# Editing a minibinder against a Bacteroidota HPt domain

The target is an HPt domain-containing protein from Bacteroidota, and the binder has 72 residues. All structures and binding changes here come from computation, not measurement.

Target sequence: MTPTSHHIDLTYLKNMSGENNELIIEMINIYKAQIPEFIEIMKKGVDDTDWEALASIAHKAKSSVAIMGISYLSEALKEMEVRAKAKTDLETIIMYVADFERICLQSIVELDEAVKNLK

Starting binder: NEEEVEEEDEIDERFMKALEKMLHQLVKRLEQQIANGGDPEEIEQILKMLKELIDAMFDNGFNFAFFAYLLQ

Modelled complex:
């Protein structure tokens, strides 16, 4: 049984948006639209051992998860970017990509629940 | 895949516009605090959020010229 956990923290997004629910919901929708492509790019980067693509997507995805308050993924993507730039430790990068996919998909469920409380 | 590239560009544009809206809100809050003899703790929080937002914008393709244009 996978333990239930809360990965998101909307305090940051609420503060930055001035508690503007329309803007908060738009940011959440943008995040949800970004995630499938981020996962696809990461998986292709792993399959091709494309260090530059992996560094680039880790850098880009870091901002999106940070805004959703997913601190674990912010740190994981920082570590992924470092290793990709050094062209080393692909096995650890594969682990970070798996964590990214799992946690981001779980976060979408959390965000959908949170959006109900904003309407 | 051209359809995927076109969707990514649209999503990236939405993301940057949403960041811009948040930036304008924070700048407006800062101006209100300064005009009203604002609380130093509130000003510090706004400046911290501005820094984090600007960092996110640079991570997503903003440059200094675009940032200057945004603040007009």
């Amino acid at each position: 049984m996978t333990p239930t956990s809360h990965h998101i923290d909307l305090t940051y997004l609420k503060n930055m948006s001035g508690e503007n629910n329309e803007l908060i919901i738009e940011m959440i929708n943008i995040y949800k639209a970004q995630i499938p492509e981020f996962i696809e790019i990461m998986k292709k980067g792993v399959d091709d051992t494309d260090w530059e693509a992996l560094a680039s997507i880790a850098h880009k995805a870091k901002s999106s998860v940070a805004i959703m308050g997913i601190s674990y993924l912010s740190e994981a993507l920082k570590e992924m970017e470092v290793r990709a730039k050094a062209k080393t430790d692909l096995e650890t990068i594969i682990m970070y990509v798996a964590d990214f996919e799992r946690i981001c998909l779980q976060s979408i469920v959390e965000l959908d629940e949170a959006v109900k409380n904003l309407k | 895949n051209e359809e995927e590239v076109e969707e990514e560009d649209e999503i990236d544009e939405r993301f940057m516009k949403a960041l811009e809206k948040m930036l304008h809100q924070l700048v407006k809050r800062l101006e209100q605090q300064i005009a009203n003899g604002g609380d130093p703790e509130e000003i510090e929080q706004i400046l911290k959020m501005l820094k984090e937002l600007i960092d996110a914008m640079f991570d997503n393709g903003f440059n200094f010229a675009f940032f200057a244009y945004l603040l007009q």

The binder sits on a mostly helical surface. Its first helix lays F15 against target M27, I30 and I67, and M22 against target M16, L23 and M27, while D12 and R14 form salt bridges with target K60 and E26. Its second helix reaches target Y12, N15, M16, H59 and S63.

Each mutant is made from, and compared with, the incumbent, the best design so far. Edits always name binder residues.

## I11→Y and N60→Y

I11 rests on target A33, and N60 hydrogen-bonds to target S63. Is a mutant with tyrosine at both a weaker or stronger partner?

Result: Weaker, the prediction says. Y11 still meets target A33, while Y60 leans on target K60 and forfeits the hydrogen bond. That loss or the added bulk may be responsible.

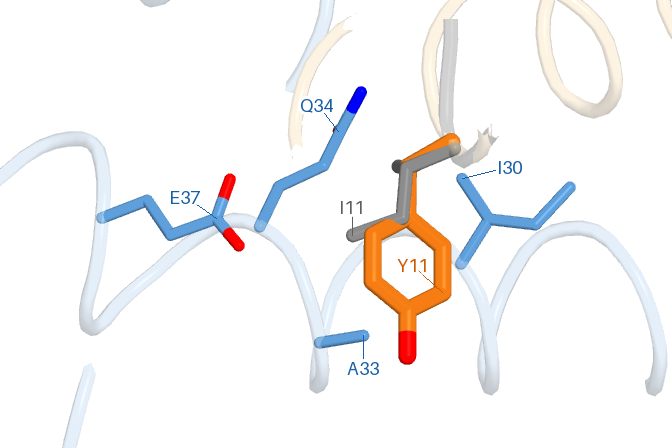
I11→Y beside target I30, A33, Q34 and E37, with the old side chain gray, the new one orange and target residues blue. Only one of the repeated predictions is pictured each time, with dashes for its possible hydrogen bonds; some don't hold up in repeat predictions, and the text doesn't count them.

## E4→D and I11→M

E4 has no lasting contact with the target, and I11 touches target A33. Tighter or looser binding after these edits?

Result: Neither, as modelled. D4 stays unengaged and the flexible M11 also reaches target I30. Nearby contacts come and go, apparently without net benefit.

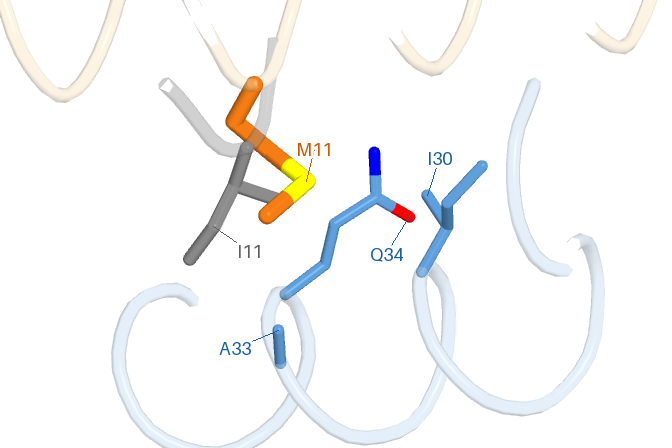
I11→M with target I30, A33 and Q34.

## M22→N and D59→Y

M22 nestles among target M16, L23 and M27, and D59 hydrogen-bonds to target H59. How does this mutant rank against the incumbent?

Result: Below it in predicted binding, with no reliable pose to inspect. A polar amide probably suits that hydrophobic patch poorly, though Y59 may contribute.

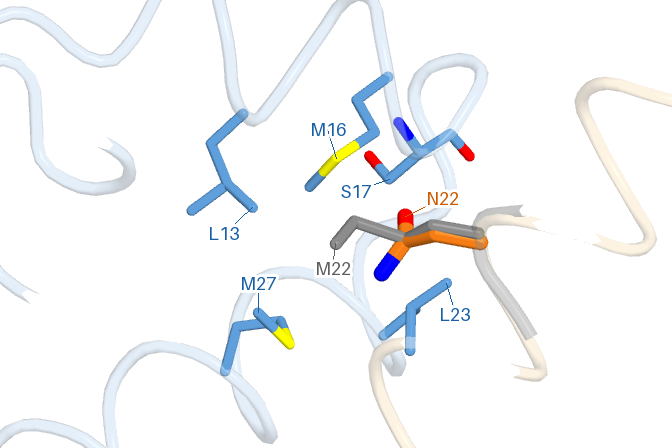
M22→N among target L13, M16, S17, L23 and M27.

## R14→K and A56→K

R14 pairs with target E26 and lies on target I30, while A56 grazes target S63. Are the lysines favourable or unfavourable for binding?

Result: They look neutral in the model. K14 keeps the packing but drops the salt bridge, and K56 reaches target Y12 and I67. Binder K21 now pairs with target E26, perhaps compensating.

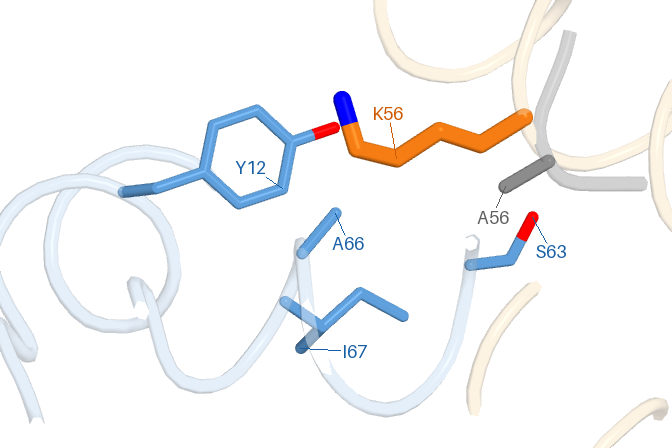
A56→K with target Y12, S63, A66 and I67.

## L19→Y and D59→E

L19 only brushes target M27 and I67, and D59 bonds to target H59. Does this mutant outperform the incumbent?

Result: No, it is predicted to underperform. Y19 lies on target I67, and E59 bonds to target H59 and S63. However, binder E8, I11 and R14 lose contacts, suggesting that the larger side chains shift the first helix.

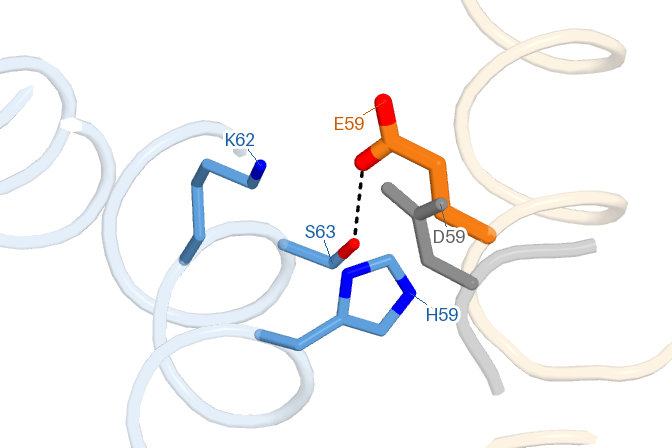
D59→E with target H59, K62 and S63.

## M22→V and E52→A

M22 sits in the hydrophobic patch around target M16, and E52 hydrogen-bonds to target Y12. Would ordering this mutant give me a better binder?

Result: No, expect a worse one. V22 keeps the same neighbours, but A52 cannot make the hydrogen bond, and binder F15 and A18 leave target M27. Either shortened side chain could be the cause.

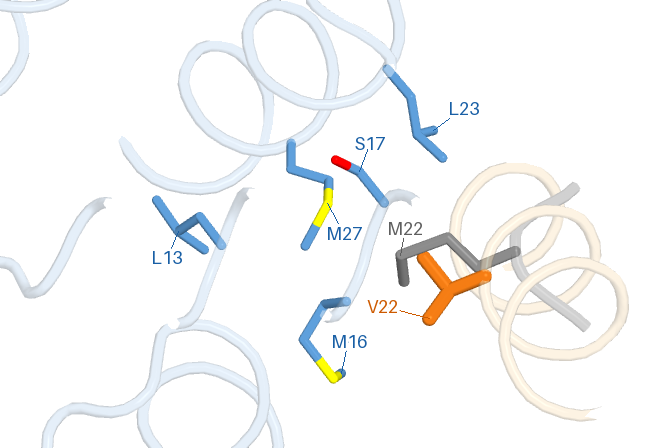
M22→V among target L13, M16, S17, L23 and M27.

## Q25→S and R29→Q

Q25 skims the target around M16, S17 and G18, and R29 bonds to the backbone of target N15. Is this mutant a weaker or stronger partner?

Result: Stronger, by prediction, so it becomes the incumbent. S25 lies against target S17 and hydrogen-bonds to the backbone of target M16 and G18, while Q29 preserves the bond to target N15. A short hydroxyl side chain plausibly fits where the target's helix gives way to a loop, although neither edit is tested alone.

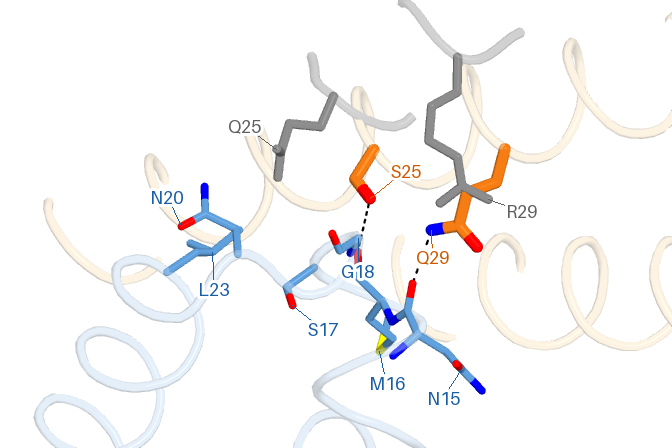
Q25→S and R29→Q with target N15, M16, S17, G18, N20 and L23.

## R14→E and M22→Y

R14 pairs with target E26, and M22 now contacts target L13, M16, L23, M27 and I67. Tighter or looser after these edits?

Result: Far looser, the model suggests, and no trustworthy pose emerges. Tyrosine may overfill the patch, and E14 would place a negative charge near target E26.

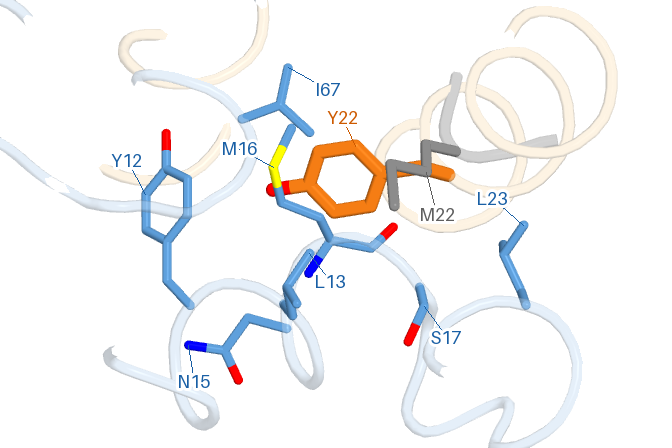
M22→Y laid onto the incumbent's pose, with target Y12, L13, N15, M16, S17, L23 and I67.

## D12→G and Q29→N

D12 forms a salt bridge with target K60, and Q29 bonds to the backbone of target N15. Where does this mutant rank?

Result: Level with the incumbent in predicted binding. Neither new residue holds a contact, and binder S25 loses part of its grip. The contacts do not explain why this costs so little.

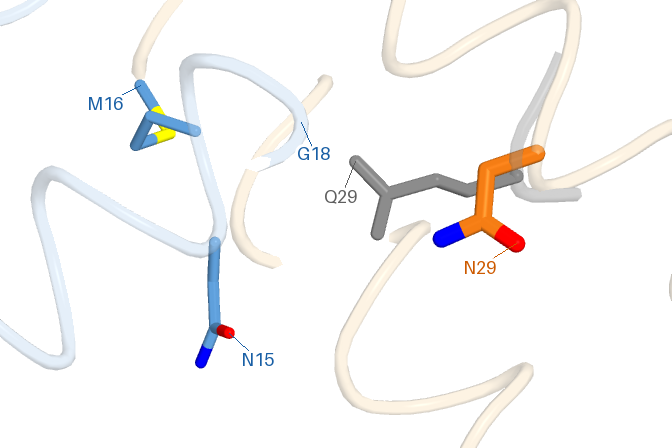
Q29→N with target N15, M16 and G18.

## K21→Y and L26→N

K21 lies along target L23, and L26 covers target M16. Are these edits favourable or unfavourable?

Result: Unfavourable for computed binding. Y21 keeps its neighbour, while N26 trades hydrophobic packing for a bond to the backbone of target M16. Binder S25 loses its backbone bonds, so the exchange seems a poor one.

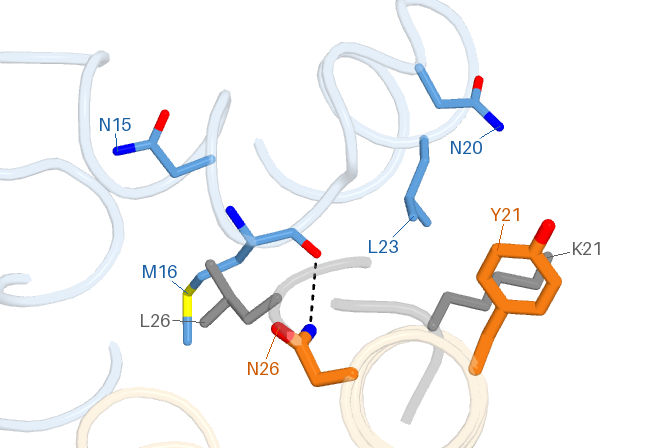
L26→N and K21→Y with target N15, M16, N20 and L23.

## R14→S and A56→K

R14 contacts target E26 and I30, and A56 now touches target I67. Does this mutant outperform the incumbent?

Result: No, predicted binding is on par. Binder K21 again takes over the salt bridge, and K56 bonds to target Y12 as binder E52 lets go. These interactions appear to be swapped rather than added.

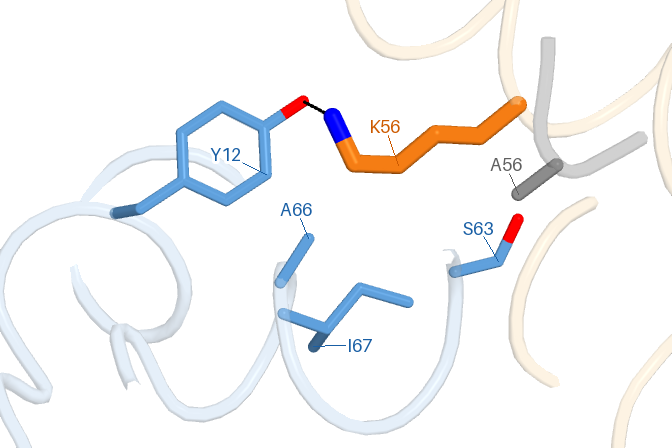
A56→K beside target Y12, S63, A66 and I67.

## M22→L and M49→L

M22 occupies the hydrophobic patch, and M49 rests on target Y12, N15 and M16. Would ordering the double leucine mutant give me a better binder?

Result: Yes, according to the prediction, and both edits carry forward. L22 gains target S17 and releases target I67, L49 keeps its neighbours, and binder Q29 adds a bond to the backbone of target M16. Leucine is similarly hydrophobic but less flexible than methionine, which may steady the fit at either site.

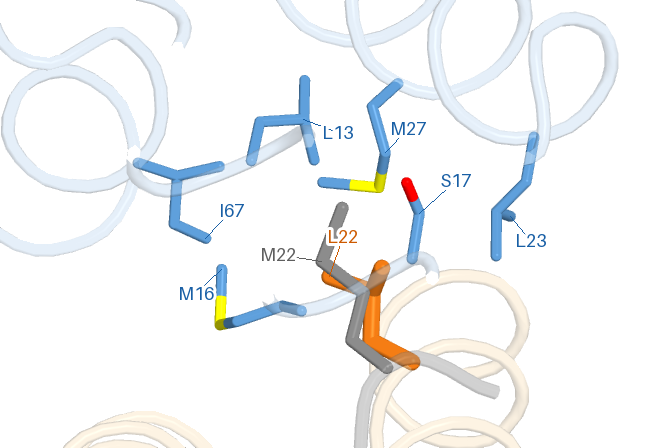
M22→L among target L13, M16, S17, L23, M27 and I67.

## F15→T and L26→I

F15 spans target M27, I30, Q34 and I67, and L26 covers target M16. Is this mutant a weaker or stronger partner?

Result: Much weaker in the model, which finds no dependable pose. Threonine probably leaves the ring's space unfilled, and both new residues are β-branched, a shape that helices tend to disfavour.

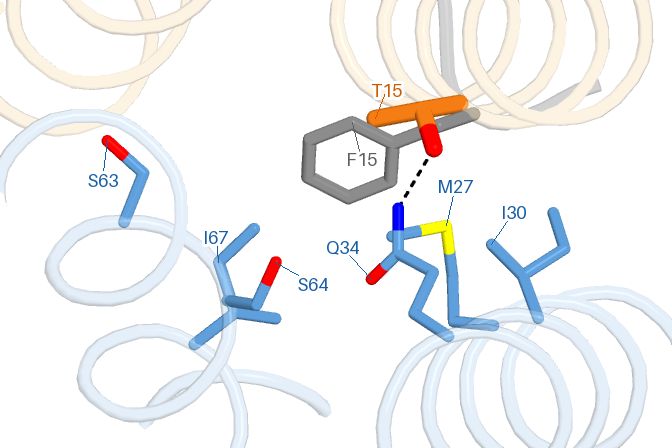
F15→T with target M27, I30, Q34, S63, S64 and I67.

## R14→A and N60→Q

In this incumbent, R14 simply rests on target I30, and N60 hardly reaches target S63. Tighter or looser after these edits?

Result: Neither, really, as computed. A14 still touches target I30, and the longer Q60 bonds to the backbone of target K60. The arginine seems dispensable.

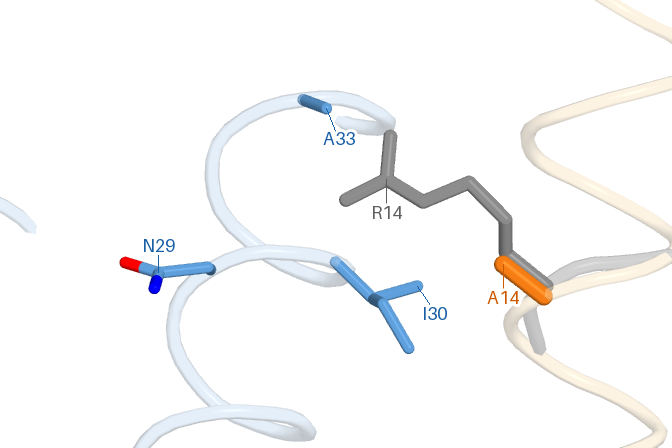
R14→A with target N29, I30 and A33.

## E8→R, L19→F, S25→F and L26→T

E8 sits near the like-charged target E37, and L19 grazes target I67. S25 bonds to the backbone of target M16, S17 and G18, and L26 covers target M16. How does this mutant rank?

Result: Far below the incumbent in predicted binding, with no credible pose. Phenylalanine cannot supply serine's hydrogen bonds and may crowd the loop, but the cause cannot be pinned on one edit.

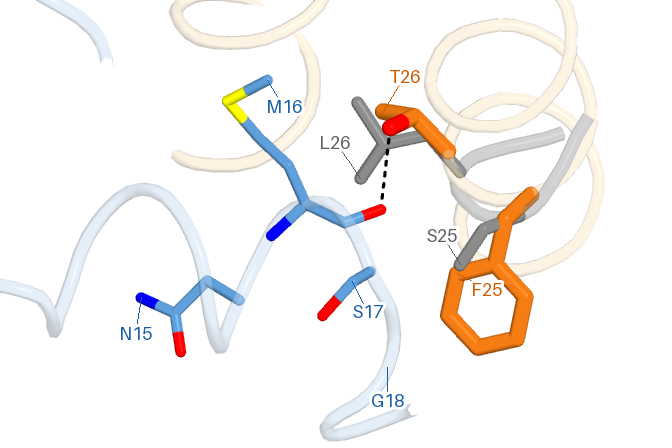
S25→F and L26→T with target N15, M16, S17 and G18.

## R14→A, F15→Y, A56→Y and N60→Q

R14 touches target I30, F15 spans target M27, I30, Q34 and I67, and both A56 and N60 skim target S63. Is this combination favourable or unfavourable?

Result: Favourable for predicted binding, and it becomes the incumbent. Y15 keeps most of the ring's packing and bonds to target S63 and the backbone of target S64. Y56 bonds to target Y12 and fills the space beside target S63, A66 and I67. Q60 bonds to target S63 and the backbone of target K60. Since R14→A with N60→Q looks neutral, the gain probably involves one or both tyrosines.

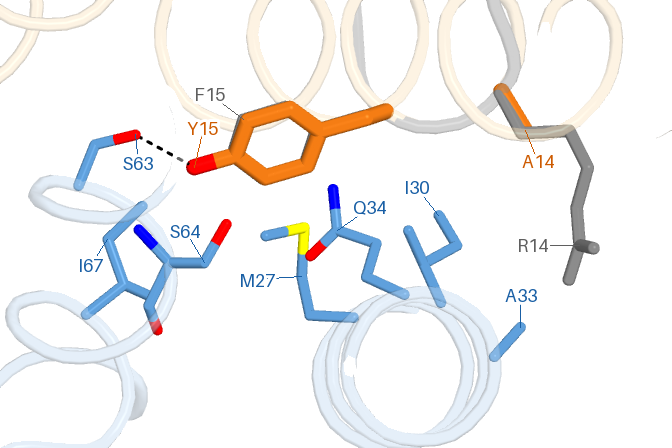
F15→Y and R14→A with target M27, I30, A33, Q34, S63, S64 and I67.

## L26→F and Q60→N

L26 covers target M16, and Q60 bonds to target K60 and S63. Does this mutant outperform the incumbent?

Result: No, its predicted binding falls far short. F26 still meets target M16, but binder Q29 loses its backbone bonds, perhaps displaced by the ring. The shorter N60 holds no contact.

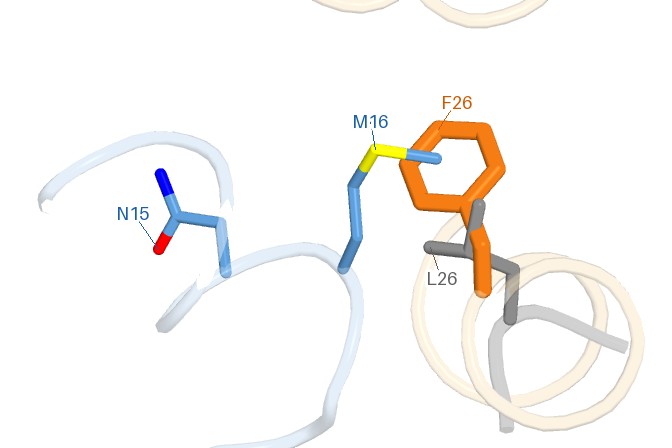
L26→F with target N15 and M16.

## E8→L, Q29→K, Q45→M and L49→A

E8 lies by target E37 and pairs with target K60, and Q29 bonds to the backbone of target N15 and M16. Q45 brushes target N15, and L49 rests on target Y12, N15 and M16. Would ordering this mutant give me a better binder?

Result: No, expect a much worse one, and no convincing pose is found. Lost packing at 49, altered hydrogen bonding at 29 and the missing salt bridge could all contribute.

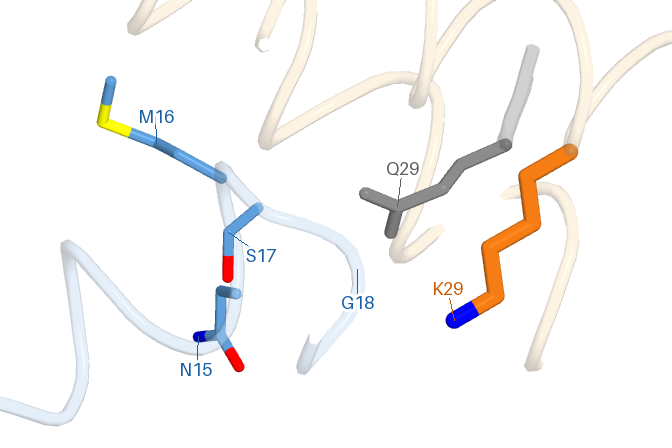
Q29→K with target N15, M16, S17 and G18.

## What this target wants from a binder

The best design carries R14→A, F15→Y, M22→L, Q25→S, R29→Q, M49→L, A56→Y and N60→Q. It has a confidently modelled interface and is predicted to bind far better than the start.

Final binder: NEEEVEEEDEIDEAYMKALEKLLHSLVKQLEQQIANGGDPEEIEQILKLLKELIDYMFDQGFNFAFFAYLLQ

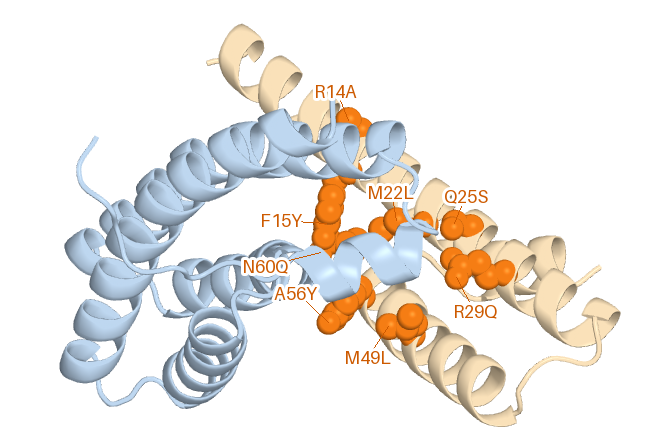
The final complex, with the target pale blue, the binder pale orange and side chains that differ from the start as orange spheres.

The predictions favour leucines at binder positions 22, 26 and 49, gathered around target M16, and a small serine at 25 that bonds to the neighbouring target backbone. They also favour tyrosines that both pack and hydrogen-bond, at 15 against target M27, I30 and S63, and at 56 against target Y12 and I67. Glutamines at 29 and 60 add backbone bonds, though their separate value is uncertain. Binder position 14 accepts lysine, serine or alanine, and the salt bridge from binder D12 seems optional.

Because edits come in groups, the warnings are inferences. The predictions argue against asparagine, valine or tyrosine at binder position 22, any of the tested replacements for L26, a bulky ring at 25, and shrinking the side chains at 15 or 49.